User: Which surface of the target, a GCN5-related N-acetyltransferase from Shewanella, does this 84-residue minibinder cover?

Target: MQLTWLAPNERIEVKKFYRQHMPYARLLHKESICVLTQTGSTSANGIEITSSAISCSEIVASARIRPIGQLAILTGMLVHPDYRGQGVGHRLMRELSPVISDGSTYIFALAHLEEFYSQHGVSVIADAPNDIAQLFLKYQSSDKELVLMGLAGAIER

Starting binder: MEKETWYVLIDIEKEDPIDGEPYIVAEYDFDLEAKDDEDIKEQVKKIGRILLKKHGLPKPGDANIYILHKQEKGHSLVVSPEEV

Here is the predicted structure of the unmutated complex.
Amino acid sequence: MQLTWLAPNERIEVKKFYRQHMPYARLLHKESICVLTQTGSTSANGIEITSSAISCSEIVASARIRPIGQLAILTGMLVHPDYRGQGVGHRLMRELSPVISDGSTYIFALAHLEEFYSQHGVSVIADAPNDIAQLFLKYQSSDKELVLMGLAGAIER
Amino acid sequence: MEKETWYVLIDIEKEDPIDGEPYIVAEYDFDLEAKDDEDIKEQVKKIGRILLKKHGLPKPGDANIYILHKQEKGHSLVVSPEEV
């Protein structure tokens, strides 16, 4: 599996992936989007590699980084249903470690996924910058229980 | 002249009036016949302007246009929001 950050002109294939598996998702223009792909052909006869084009059928997982001023949120974590329960989400989080480790990226996690994210250097935080805290309140709803997670404690810059 | 089939995706974004955060108002996708890159770009800019008017957004910057050639794998284009 290989992590790729998409150029703007590559966005269509990941939108197809979200339409199939998370159809309520809306991908904002300002978001940076990454995918995990399998290094393989959609057929037994070969792999189209020379164009470096990403096909929706090759996408195993995706995530998005939404900038909020100088800060960001990690959102839209999606693992293809056929690859769930195989550690793919953990693989994606390990590949995202550089983005999270700078302390400027936050996670609005579904409450039942708190333990999953806690394995990757983040924890529930009570004290977040105002812009993040206000957005977190905006995203809370009666049908979705979220927790605000971030890099734990005072980590050196 | 021979025309080829292109897939077009247009997202219409708006800013939340309270916090300024963008959100998707509408998403449009369709196939379109065009001769080449310049032809498809000109056609989709016209469509983008019409869609912006439909949503009460008469200025550039609120439409994000993504274009994919259906036969030539990896041949994709973006129209900058400022060009619409």
């Amino acid at each position: 599996m290989q992590l790729t950050w998409l150029a703007p002109n590559e966005r269509i294939e990941v939108k197809k992936f979200y339409r199939q598996h998370m159809p309520y998702a809306r991908l904002l223009h300002k978001e940076s989007i990454c995918v995990l792909t399998q290094t393989g052909s959609t057929s037994a006869n070969g792999i189209e590699i020379t164009s470096s084009a990403i096909s929706c059928s090759e996408i195993v997982a995706s995530a998005r980084i939404r900038p909020i001023g100088q800060l960001a949120i990690l959102t839209g974590m999606l693992v293809h249903p056929d690859y769930r329960g195989q550690g793919v989400g953990h693989r994606l989080m390990r590949e995202l470690s550089p983005v999270i480790s700078d302390g400027s990226t936050y996670i609005f996690a579904l409450a039942h996924l708190e333990e999953f994210y806690s394995q990757h250097g983040v924890s529930v935080i009570a004290d977040a910058p105002n812009d993040i805290a206000q957005l977190f309140l905006k995203y809370q709803s009666s049908d979705k229980e979220l927790v605000l997670m971030g890099l734990a404690g005072a980590i050196e810059r | 002249m021979e025309k080829e089939t292109w897939y077009v995706l247009i997202d219409i974004e708006k800013e939340d009036p309270i916090d300024g955060e963008p959100y998707i108002v509408a998403e449009y996708d369709f196939d379109l016949e065009a001769k080449d890159d310049e032809d498809i770009k000109e056609q989709v800019k016209k469509i983008g302007r019409i869609l912006l008017k439909k949503h009460g957004l008469p200025k550039p910057g609120d439409a994000n246009i993504y274009i994919l050639h259906k036969q030539e794998k990896g041949h994709s284009l973006v129209v900058s929001p400022e060009e619409v």

Advisor: Its strands cover a target helix bearing I12, K15 and R19 and the flanking loops around N9 and L28, reaching across to K138. Acidic binder residues meet the positive charges there. All structures and outcomes here are computed predictions, plausible but untested by experiment. Each step is compared with the parent, the best design so far.

User: Is binding better after H75N, or not?

Advisor: It's predicted to be far worse. Binder H75, on strand 4, has no lasting target contact, yet the variant cannot be placed reliably on the target. The contacts don't explain why.

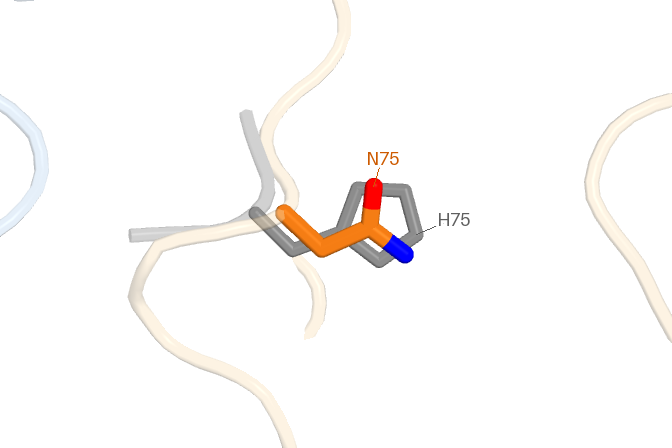
H75N, with the old side chain gray and the new orange; target residues, blue elsewhere, are too distant to appear. In every panel, a dashed line is a polar contact in that particular model; a bond that most other predictions lack is treated as absent in the text.

User: If E13A+Y23W were made, would binding suffer?

Advisor: Yes, predicted binding suffers badly, leaving no dependable pose. Binder E13, on strand 1, rests against target L28 and hydrogen-bonds to the backbone of target H29. Alanine cannot make that bond, though enlarging Y23, which grazes target L28 from strand 2, may also hurt.

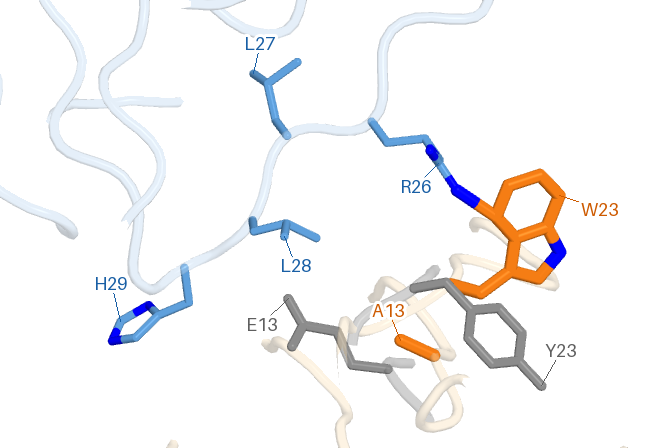
E13A+Y23W with target R26, L27, L28 and H29.

User: How would you rate K70Q+V78E?

Advisor: Beneficial, the prediction says, so this becomes the parent. Position 70, on strand 3, has no stable target contact before or after. On strand 4, E78 lies against target P8 and N9 as valine did, and binder S76 gains a backbone hydrogen bond to N9. Neither mutation can be credited alone.

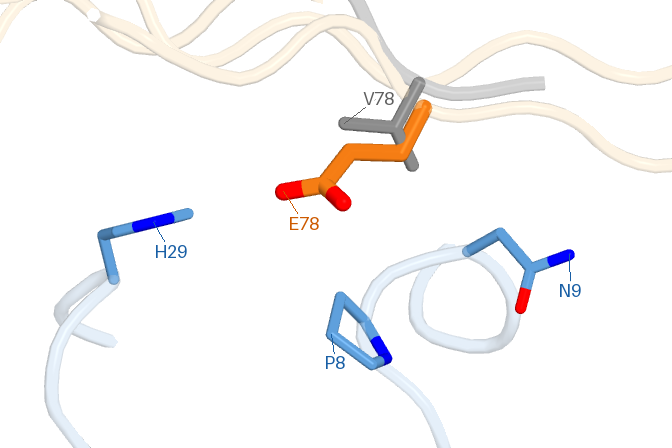
V78E with target P8, N9 and H29.

User: What happens to affinity when H69M is introduced?

Advisor: Predicted affinity rises, and M69 is kept. On strand 3, histidine had no persistent contact and methionine only brushes target I12, so the benefit may be indirect. Binder Q70 now meets target I12 and hydrogen-bonds to target E13. Binder Y66 replaces N64 against target H29, while binder E27 loses its salt bridge to target K15.

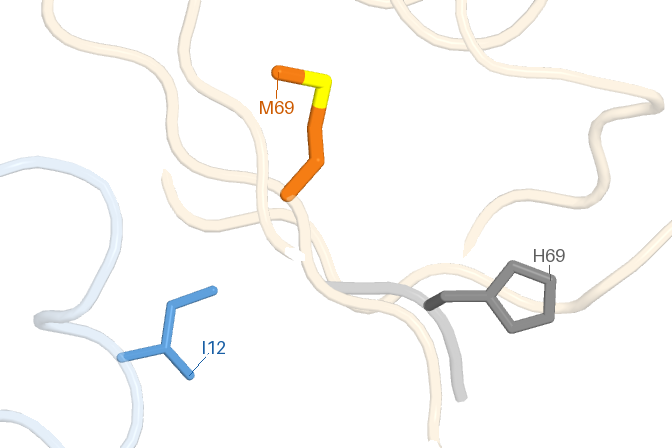
H69M near target I12, with the old binder overlaid on the new pose.

User: Will the target be bound less tightly after D19Q+M69V?

Advisor: Yes, less tightly in the model, so the parent stays. Binder loop residue 19 trades a salt bridge to target K138 for a hydrogen bond and packing, and binder E21 leaves target L135. V69 skims target I12 as methionine did. The lost charge pairing is a plausible cause, but isn't isolated.

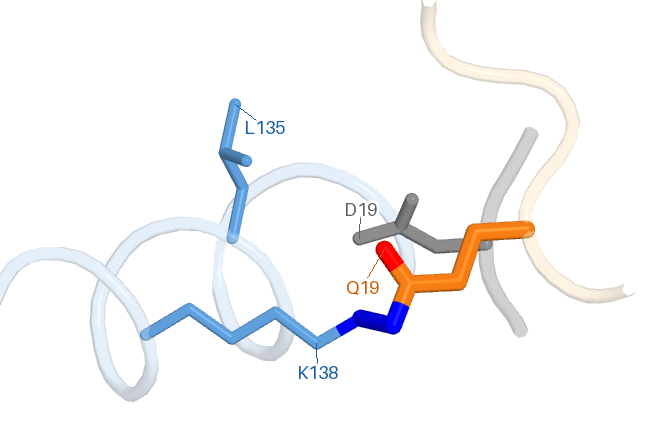
D19Q with target L135 and K138.

User: Is binding better after E42K+E78F?

Advisor: Better, yes, as computed, and both carry forward. Binder position 42, on helix 1, engages the target with neither side chain. The parent's E78 touches only target N9, whereas F78 spans P8, N9 and H29, and binder S76 gains hydrogen bonds to N9. The broad ring probably suits these loops, though K42 could contribute. Binder E21 loses target L135 here too, so that contact seems dispensable.

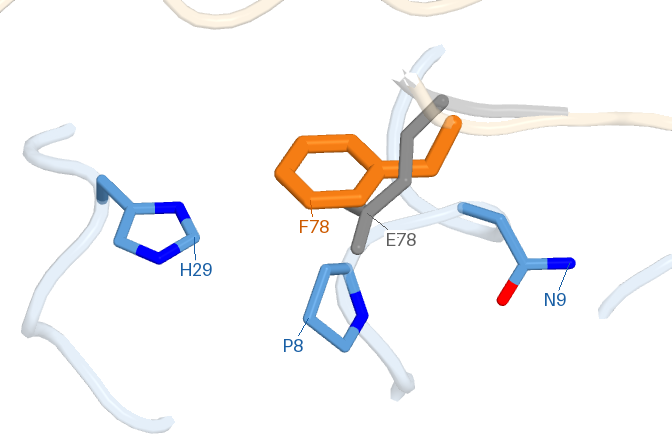
E78F with target P8, N9 and H29.

User: Would binding suffer with L9E+Y66T?

Advisor: Yes, severely, according to the model, which finds no convincing placement. In the parent, L9 on strand 1 lies along target K15, and Y66 on strand 3 against target H29. Glutamate is much less hydrophobic and threonine much shorter, so either could spoil that packing.

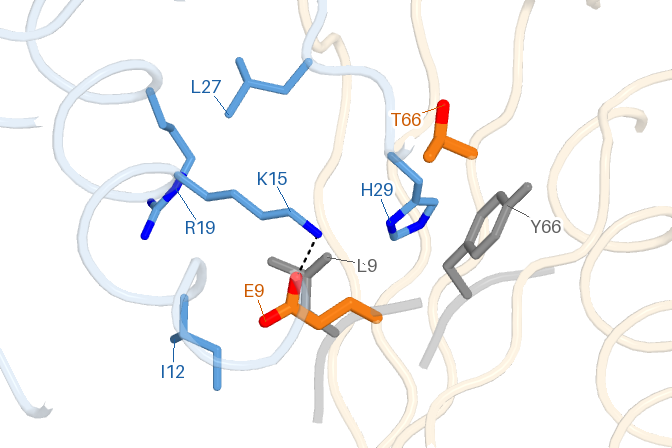
L9E+Y66T with target I12, K15, R19, L27 and H29.

User: How does Q70L rate?

Advisor: Very harmful to predicted binding. Glutamine's packing against target I12 and hydrogen bond to target E13 give way to glancing contacts with target E13 and K16, and binder F78 slips off target P8. Leucine lacks the polar tip this charged spot seems to prefer.

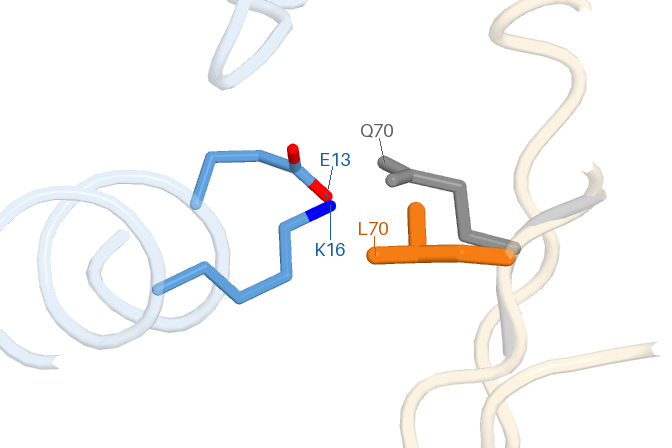
Q70L near target E13 and K16, with the old binder overlaid on the new pose.

User: What does L68F+L77Q do to affinity?

Advisor: Computed affinity falls sharply, and the pose becomes uncertain. Binder L68, on strand 3, nestles against target R11 and I12, while L77, on strand 4, just reaches target N9. Phenylalanine may crowd the helix, or glutamine may unsettle its strand.

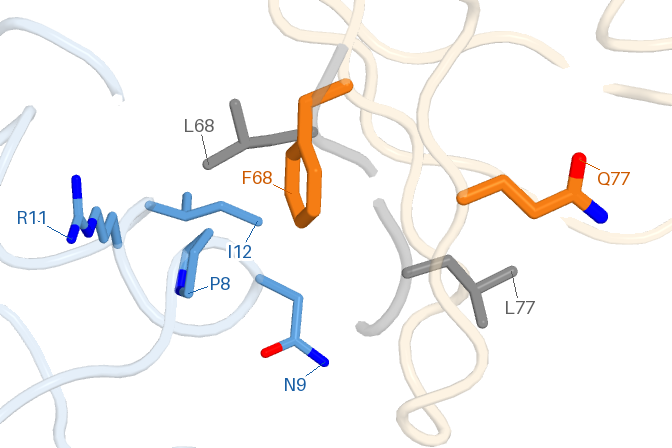
L68F+L77Q with target P8, N9, R11 and I12.

User: Is the target held less tightly after L9E+L68M?

Advisor: Yes, far less tightly, by prediction, with no trustworthy pose. The replaced leucines lay against target K15, R11 and I12. Both variants containing L9E fare badly, which casts suspicion on it without clearing L68M.

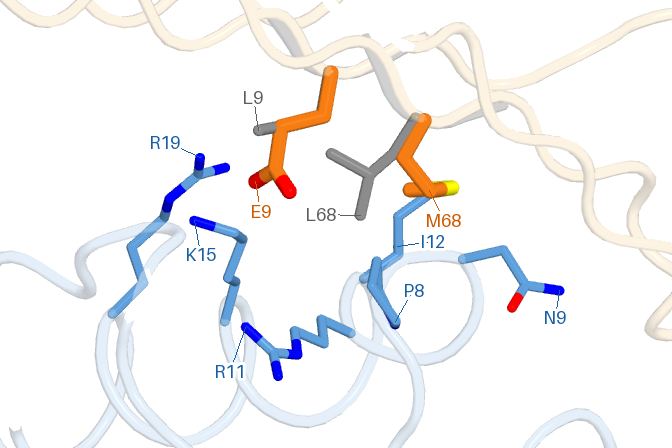
L9E+L68M overlaid on the parent's pose, with target P8, N9, R11, I12, K15 and R19.

User: Is binding better after M69A+Q70K, or not?

Advisor: It's expected to be much worse, and no clear pose emerges. Lysine would alter the binder's contacts with target I12 and E13, while alanine removes the methionine whose arrival accompanied them. Either could be responsible.

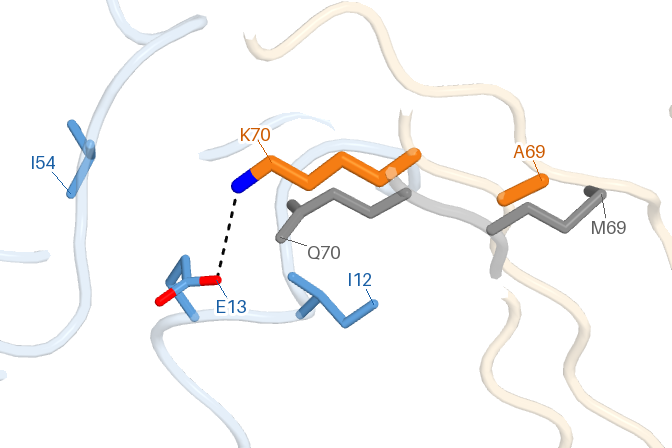
M69A+Q70K with target I12, E13 and I54.

User: If Q70R were made, would binding suffer?

Advisor: Yes, modelled binding suffers. Arginine still touches target I12 and turns the hydrogen bond with target E13 into a salt bridge, but sits near the positive target K16. That repulsion may outweigh the gain. Binder S76 also loses its bond to the backbone of target N9, though binder L68 now reaches N9.

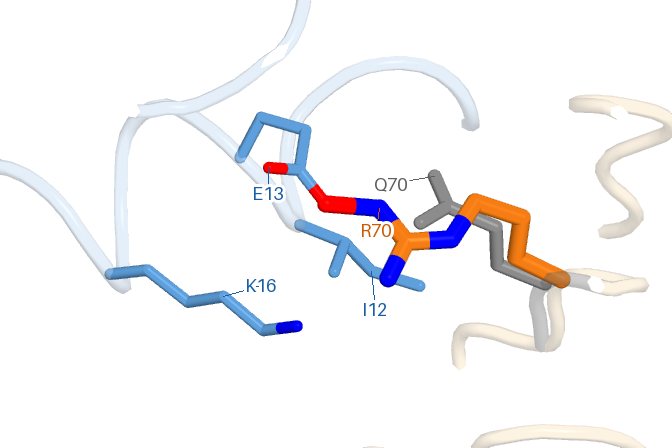
Q70R with target I12, E13 and K16.

User: Rate D19T+H75N as a change to binding.

Advisor: Strongly harmful, the model suggests, with the pose unresolved. Threonine cannot keep binder D19's salt bridge to target K138. However, H75N alone was very damaging earlier, so D19T's share is unknown.

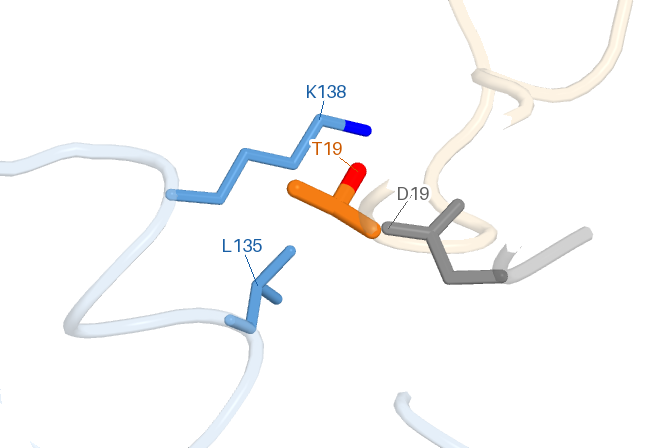
D19T overlaid on the parent's pose, with target L135 and K138.

User: What happens to affinity with Q70M?

Advisor: Predicted affinity drops steeply, and the binder has no reliable placement. Methionine has roughly glutamine's reach but cannot donate a hydrogen bond to target E13, so size alone appears insufficient.

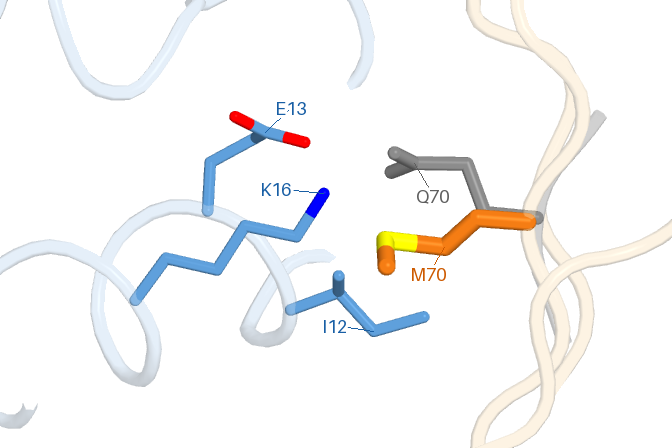
Q70M overlaid on the parent's pose, with target I12, E13 and K16.

User: Will the target be bound less tightly after Q70E?

Advisor: Yes, much less tightly in the prediction, again without a credible pose. Glutamate keeps glutamine's shape but replaces its hydrogen-bond donor with a negative charge, which probably repels target E13.

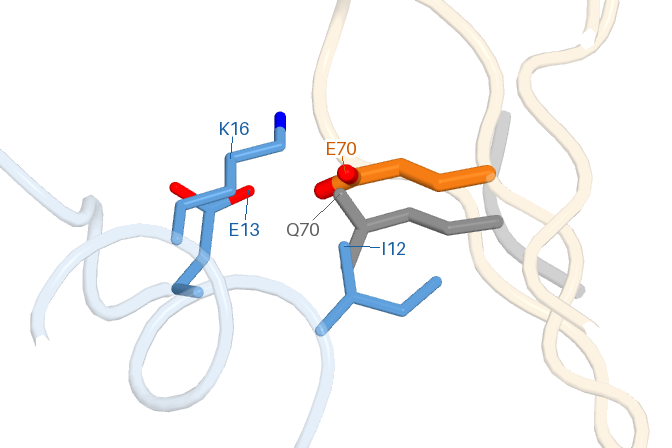
Q70E with target I12, E13 and K16.

User: Which design is best overall?

Advisor: The one with E42K+H69M+K70Q+V78F, predicted to be far better than the start, with a confidently modelled interface.

Final binder: MEKETWYVLIDIEKEDPIDGEPYIVAEYDFDLEAKDDEDIKKQVKKIGRILLKKHGLPKPGDANIYILMQQEKGHSLFVSPEEV

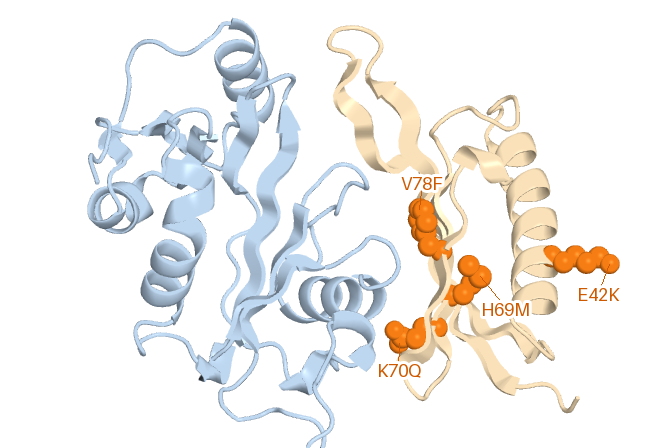
The final complex, with the target pale blue, the binder pale orange and side chains changed from the start as orange spheres.

User: What does this target want from a binder?

Advisor: The predictions favor glutamine at binder position 70, a neutral hydrogen-bond donor beside target I12 and E13, with methionine at 69. They also favor nonpolar packing: binder L68 against target R11 and I12, L9 against K15, Y66 against H29 and F78 across P8, N9 and H29. That evidence comes from paired mutations.

Around these, the best model keeps acidic side chains: binder D11 for target K15, E27 and D29 for R19, E21 for K30, D16 and D19 for K138, and E13 for the H29 backbone. Binder Y7 and S76 add hydrogen bonds to target R19 and N9. Most of these go unvaried, so their importance is inferred.

The predictions argue against charged or purely hydrophobic residues at binder position 70, against polar replacements for its packing leucines, and against H75N, even though H75 shows no stable target contact.